Our starting design was a 74-residue minibinder that lay with its first and third helices against a bacterial protein, a putative pre-16S rRNA nuclease. Every structure and binding outcome here was computed, not measured.

The binder began as: PINRAPATPDEDRELTRRLKAVMLGITREEVAEARRFAERVLNAKVDDPGERRIRRMALREIRKLFDQLERALQ

And this was the target: MNPTEHPDTSLRGVRLAVDWGKARIGVAASDRDAILAFPVETVRTADSPIRRLAEIVAEYEPVEVIMGLPVALDGTEQVAAHDVRDAGRELAQAISPIPLRWVDERMTTRTAARALHQAGRNARQQRGVIDQAAAVAILEHVLEQVRAARSETMTGGADS

Structure prediction before any mutation:
Amino acid sequence: MNPTEHPDTSLRGVRLAVDWGKARIGVAASDRDAILAFPVETVRTADSPIRRLAEIVAEYEPVEVIMGLPVALDGTEQVAAHDVRDAGRELAQAISPIPLRWVDERMTTRTAARALHQAGRNARQQRGVIDQAAAVAILEHVLEQVRAARSETMTGGADS
Amino acid sequence: PINRAPATPDEDRELTRRLKAVMLGITREEVAEARRFAERVLNAKVDDPGERRIRRMALREIRKLFDQLERALQ
């Protein structure tokens, strides 16, 4: 199964989001109706990350997995994006036939979430939490799109 | 009143907002309030068995999060 560019807003079911960082990967999940987003886990990239992510996917049985793609504010792809794309291809193969979809991180609140966390506290116990918060931010953006598409379908139904 | 109110989309959306806020390092008082809200919302009555399963999984993970945050804000 090859990754595709965009989430499929017509699907109903659980979604997972993955914020792939250099050292750590944040994971978040949604409910089946695209309303709730919650943190799941922080996975270390040094600790068999594809195998662990595939295990999480098997447990949650999502309709799609969302992965954030780092893009600079000026539209140029970050150097780290090559590593993220490679990881996404490997993950997509491991979780097939569940599709992996990309989201431009500029369209989410991920960067703002990380900046606010950096400004707020110094506690070591909080470091893993920011990775999951970043994943929630990515996921929430997709859930907003799903809900918006659902609302447009309802307004366009029998009235046409 | 009823024993257990049905789940609502508005409260589920609000829970997402509160989870984001607590993960961004808000005060101990706000964390405690968000925890009580999360427990009530995730225990709301839901008829769909698949949704009940995902809400139980969410409650498990959210309890771990709140335990971690409350320790960090000590």

Along the binder's first helix, Thr16 hydrogen-bonded to the target's backbone, Leu19 rested on target Phe38, and Lys20 paired with target Glu140. The third helix covered target Phe38, Val40 and Tyr60 and ran on toward Val129, while the loop before it faced target Arg12 and Arg32.

The first design changed threonine 16 to tyrosine, and against the start it likely lost on binding by a wide margin. The threonine had hydrogen-bonded to the backbone of target Ile35 and Ala37 while nestling against Glu140. The variant could not be placed reliably, which suggested that a large ring did not fit so close to the target's backbone.

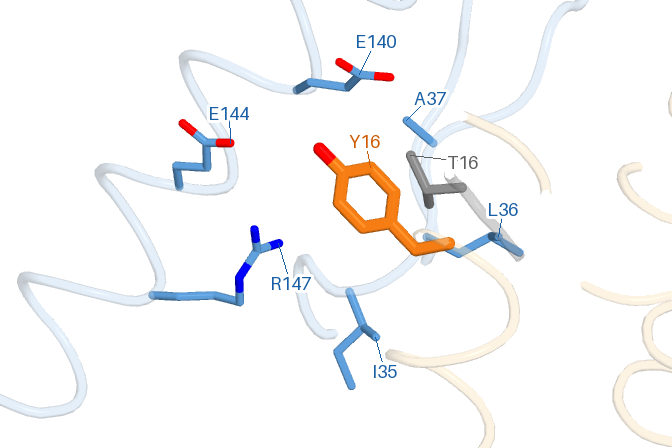
Threonine 16 to tyrosine, with the old side chain gray, the new one orange, and target residues including Ile35, Ala37 and Glu140 blue. In every panel, a dashed line is a polar contact in that particular model; only those that persist from model to model count as bonds in the text.

The isoleucine 62 to valine mutant was predicted to bind far more avidly than the start, and it became the current lead. On the third helix, isoleucine had leaned on target Phe38; valine only grazed it, and binder Thr16 lost its hydrogen bond to target Ile35. Those losses did not explain the gain, though isoleucine's particular shape may have hindered the helix from settling.

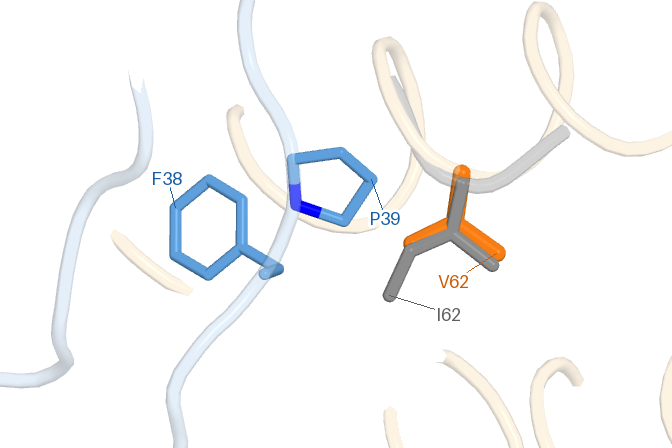
Isoleucine 62 to valine, beside target Phe38 and Pro39.

Next came threonine 16 to isoleucine with aspartate 48 to tyrosine, and predicted affinity fell sharply versus the current lead. No dependable binding arrangement emerged. Thr16 had hydrogen-bonded to target Ala37, and the loop's Asp48 had formed salt bridges with target Arg12 and Arg32. Losing the hydroxyl, the charge or both could have been responsible.

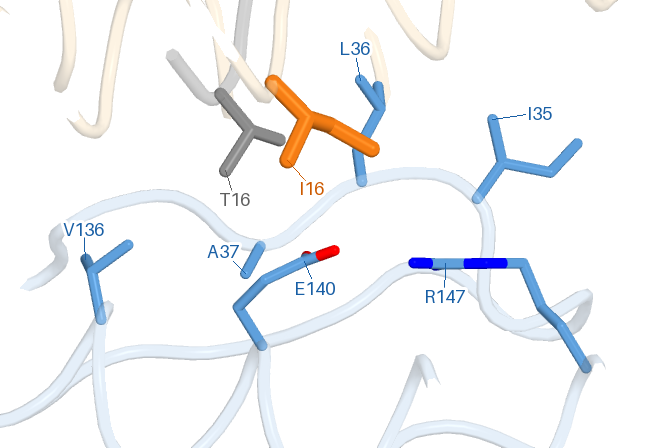
Threonine 16 to isoleucine, near target Ile35, Ala37 and Glu140.

Following the swap of leucine 24 to glutamine, the binder was expected to hold much less tightly. Late in the first helix, leucine had sat against target Ala113, whereas glutamine merely brushed Ala115 and Leu116. A polar amide was probably a poor partner for this greasy stretch of target helix.

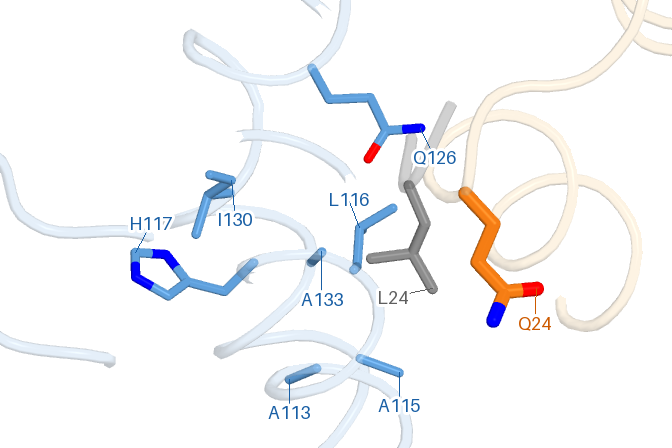
Leucine 24 to glutamine, with target Ala113, Ala115 and Leu116.

Against the current lead, aspartate 48 to arginine likely lost heavily on binding. The swap put a positive charge where an acid had paired with target Arg12 and Arg32, and the binder's position became uncertain. Repulsion among the arginines was the natural reading.

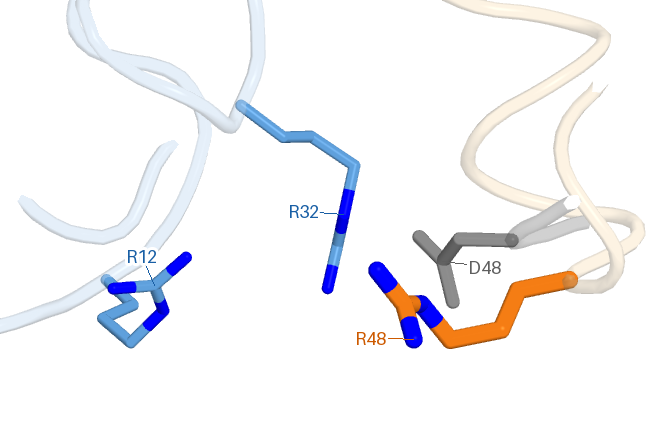
Aspartate 48 to arginine, with target Arg12 and Arg32.

The glutamate 51 to isoleucine design was predicted to bind far less avidly than the current lead. Early in the third helix, Glu51 had sat near the like charges of target Asp31 and Asp33, but it also touched Asp31 and hydrogen-bonded to the backbone of Arg32. Isoleucine gave no trustworthy complex, so that polar contact may have outweighed any repulsion.

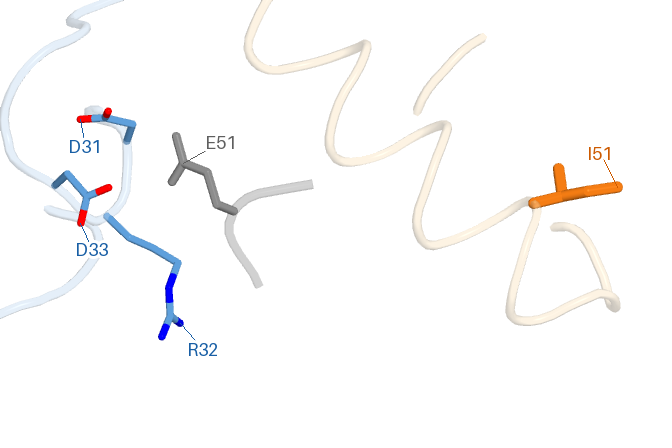
Glutamate 51 to isoleucine, laid onto the earlier pose beside target Asp31, Arg32 and Asp33.

With glycine 50 to glutamate and glutamate 61 to glutamine together, computed affinity dropped far below the current lead's. Both lay in the third helix, where Gly50 had skimmed target Arg32 and Glu61 had rested on target Val40. The pair left no reliable structure to inspect, and this design alone could not apportion the blame.

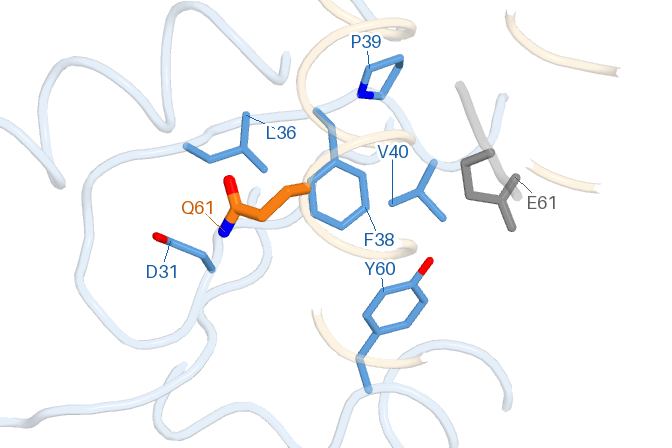
Glutamate 61 to glutamine, overlaid on the earlier pose near target Phe38, Val40 and Tyr60.

After glutamate 61 to arginine alone, the binder was expected to grip much less tightly. A long, positive side chain replaced the acid on target Val40, and the binder found no convincing seat. Glutamate's charge or size seemed to matter, although its contact with valine did not reveal why.

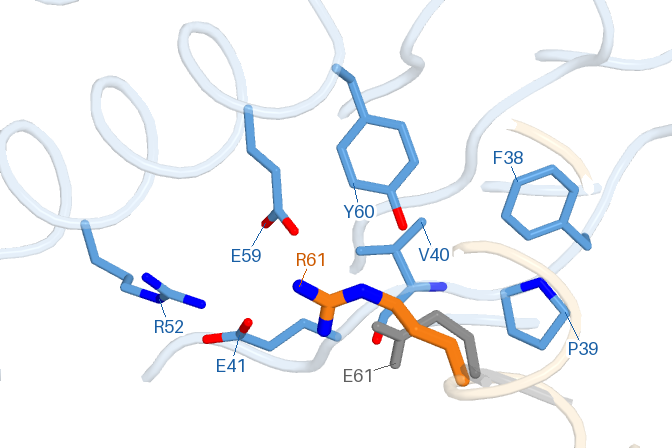
Glutamate 61 to arginine, superimposed on the earlier pose near target Val40, Glu41 and Arg52.

Methionine 57 to arginine likely lost badly on binding against the current lead. From the middle of the third helix, methionine had lain across target Glu59 and Tyr60. Arginine might seem a natural partner for that glutamate, but this design could not be positioned with confidence, and the contacts left the loss unexplained.

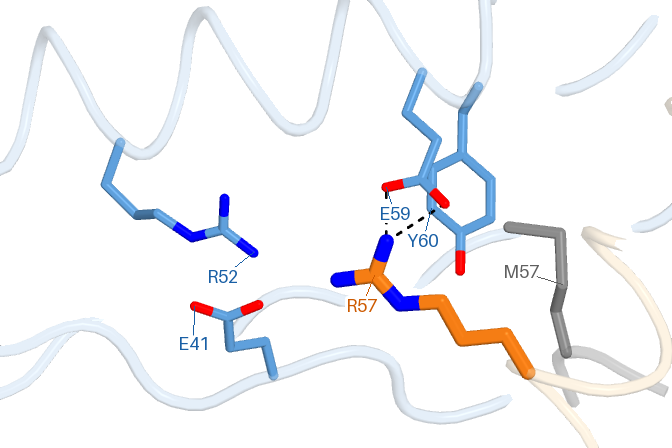
Methionine 57 to arginine, with target Glu41, Arg52, Glu59 and Tyr60.

The design combining glutamate 51 to arginine with valine 62 to lysine was predicted to bind far less avidly than the current lead. Its placement was unresolved. Arginine might have forfeited Glu51's hydrogen bond to target Arg32, and lysine would have brought a charge beside the ring of target Phe38; either could have hurt.

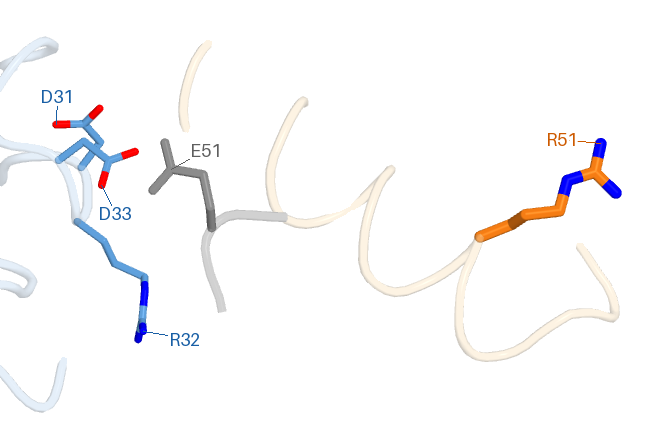
Glutamate 51 to arginine, set onto the earlier pose by target Asp31, Arg32 and Asp33.

Then came aspartate 12 to leucine with glutamine 68 to asparagine, and predicted affinity improved, so both entered the current lead. On the first helix, leucine kept aspartate's contacts with target Ile35 and Leu36 while removing a negative charge near target Asp31. On the third, asparagine gave up a faint touch on target Gly128 and Val129. Relief of repulsion was plausible, but neither swap was tried alone.

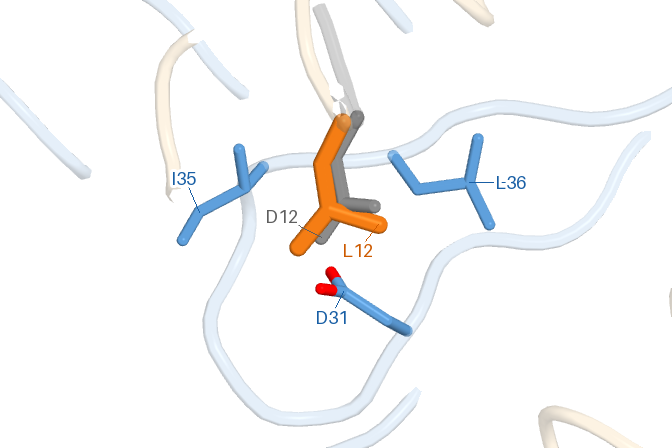
Aspartate 12 to leucine, beside target Asp31, Ile35 and Leu36.

Following glutamate 61 to phenylalanine, the binder was expected to hold far less tightly than the current lead. The ring kept the contact with target Val40 and added Tyr60, while target Asp31 traded its contact with binder Ile54 for one with Glu51. The extra packing apparently could not replace what glutamate provided.

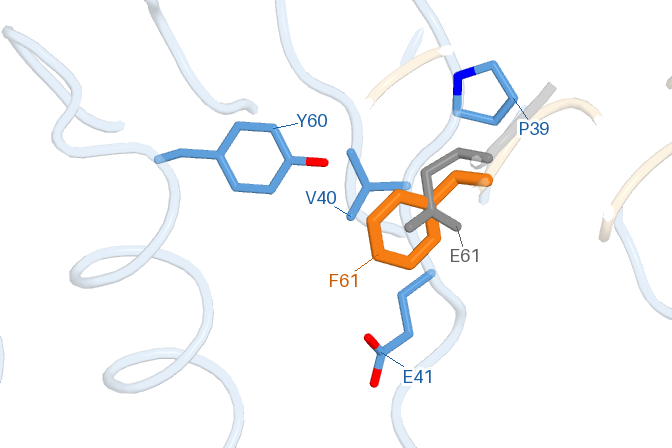
Glutamate 61 to phenylalanine, near target Val40 and Tyr60.

Leucine 24 to methionine likely tied on binding, and the current lead kept its leucine. Methionine held on to target Ala113 and reached Leu116, while binder Leu69 picked up target Val129. Set beside the glutamine result, this suggested that hydrophobic character counted for more here than exact shape.

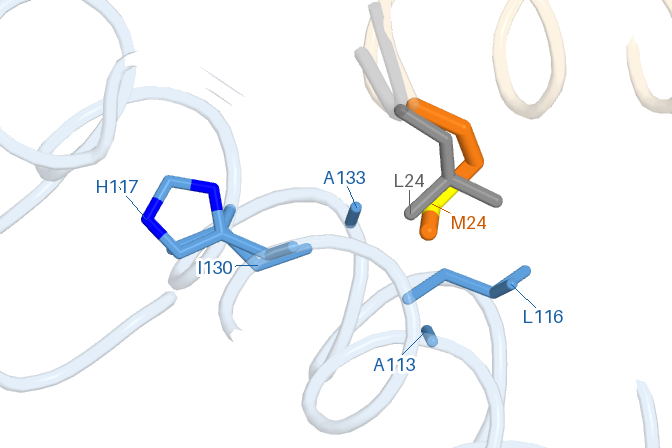
Leucine 24 to methionine, with target Ala113 and Leu116.

The isoleucine 26 to glycine mutant was predicted to bind more avidly, and it took over as the current lead. In the loop after the first helix, isoleucine had made no lasting target contact. Glycine just brushed target Arg121, and binder Thr16 stopped packing against target Ala37. The contacts hardly explained the gain; perhaps glycine let the loop turn more easily.

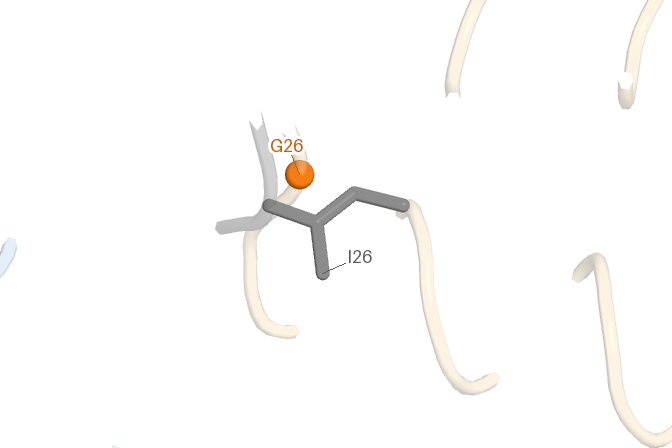
Isoleucine 26 to glycine, with no target residue close enough to be drawn.

With methionine 23 to serine, computed affinity stayed about level, and the swap was not kept. From the first helix, methionine had spread over target Pro39, Val129, Gln132, Ala133 and Val136, while serine scarcely reached Val129 and Ala133. Its neighbors may have compensated: binder Thr16 and Leu19 gained packing on target Ala37 and Pro39, respectively, and binder Lys20 exchanged packing on target Glu140 for a hydrogen bond to Thr109.

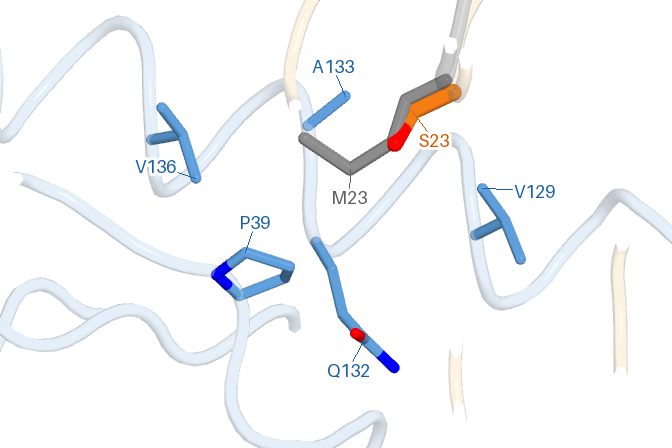
Methionine 23 to serine, among target Pro39, Val129, Ala133 and Val136.

After glycine 50 to glutamate by itself, the binder was expected to hold about as tightly as the current lead, which stayed unchanged. Glutamate lay more fully against target Arg32 than glycine had, without forming a salt bridge. That cast suspicion on glutamine 61 in the earlier pair, although the binder had changed in between.

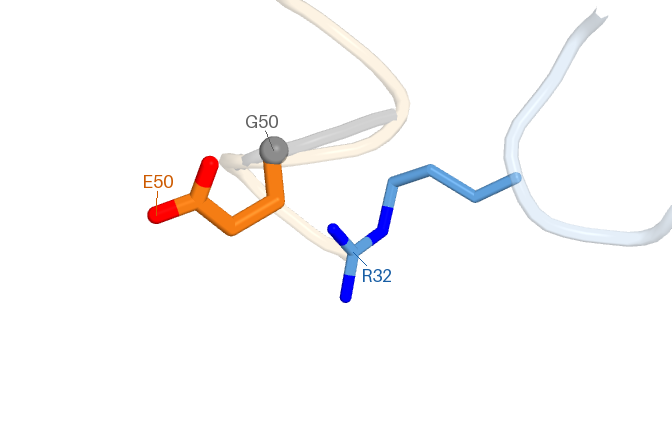
Glycine 50 to glutamate, next to target Arg32.

Methionine 57 to arginine then returned on the updated lead, where it likely tied on binding and was not adopted. Arginine preserved the packing on target Glu59 and Tyr60 and added a salt bridge and a backbone hydrogen bond to Glu59. Binder Arg53 lost its own bond to that backbone, perhaps cancelling the benefit. Given the earlier heavy loss, this swap's effect seemed to depend on the rest of the binder.

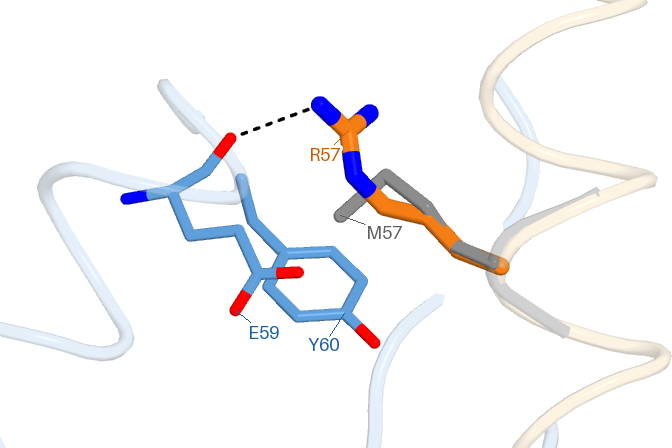
Methionine 57 to arginine, beside target Glu59 and Tyr60.

The valine 62 to leucine design was predicted to bind much as the current lead did, so valine stayed. Where valine had grazed target Phe38, leucine settled on Pro39. Binder Glu51 also gained contact with target Asp31, and binder Met23 lost target Gln132. Since leucine matches isoleucine in size, the original residue's drawback was probably its shape.

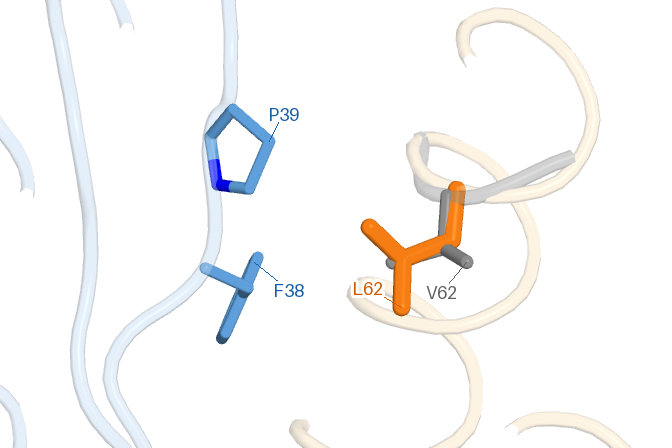
Valine 62 to leucine, near target Phe38 and Pro39.

With leucine 12 to glutamine and aspartate 48 to glutamate, predicted affinity was roughly retained, and neither swap was carried forward. Glutamine kept target Ile35 but let go of Leu36, while glutamate bridged to target Arg12 as well as Arg32, aspartate's only partner in the current lead. Binder Thr16 regained packing on target Ala37, and binder Lys20 lost packing on target Glu140. A neutral residue at 12 and an acid at 48 seemed sufficient, though opposing effects could have cancelled.

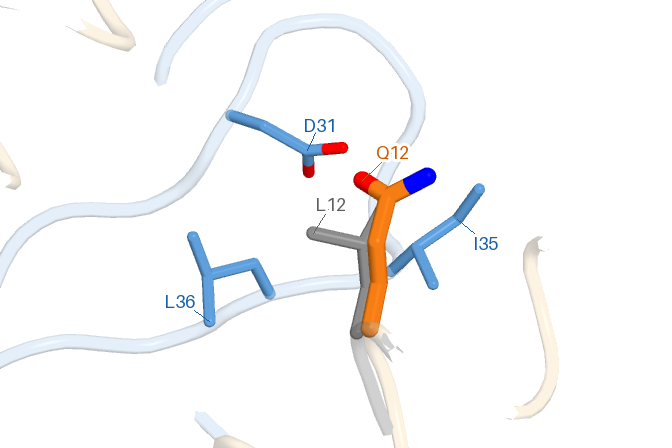
Leucine 12 to glutamine, with target Asp31, Ile35 and Leu36.

The best design overall therefore carried aspartate 12 to leucine, isoleucine 26 to glycine, isoleucine 62 to valine and glutamine 68 to asparagine. Its interface was modelled with confidence, and it was predicted to bind far better than the start.

Its sequence was: PINRAPATPDELRELTRRLKAVMLGGTREEVAEARRFAERVLNAKVDDPGERRIRRMALREVRKLFDNLERALQ

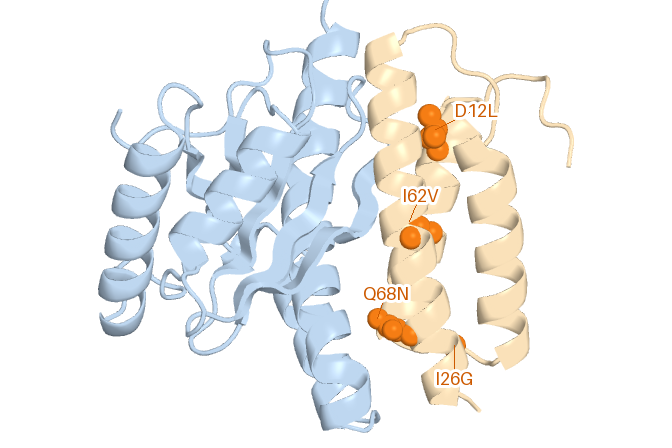
The final complex, with the target pale blue, the binder pale orange, and side chains that differ from the start as orange spheres.

So what did this target want from a binder? On the first helix, the predictions favored a small, hydrogen-bonding threonine at 16 against the backbone of target Ala37, leucine or methionine at 24 against target Ala113, and probably an uncharged residue at 12 near target Asp31. In the loops, they favored glycine at 26 and an acid at 48 facing the target's arginines. On the third helix, they favored glutamates at 51 and 61, with valine or leucine at 62. Binder Leu19, Ile54 and Ala58 covered target Phe38 but were never varied, while the well-connected Met23 proved replaceable by serine.

The predictions argued against a bulky ring at 16, a polar amide at 24, a positive charge at 48, isoleucine at 51 or 62, and arginine or phenylalanine at 61. At 57, they made methionine a safer choice than arginine.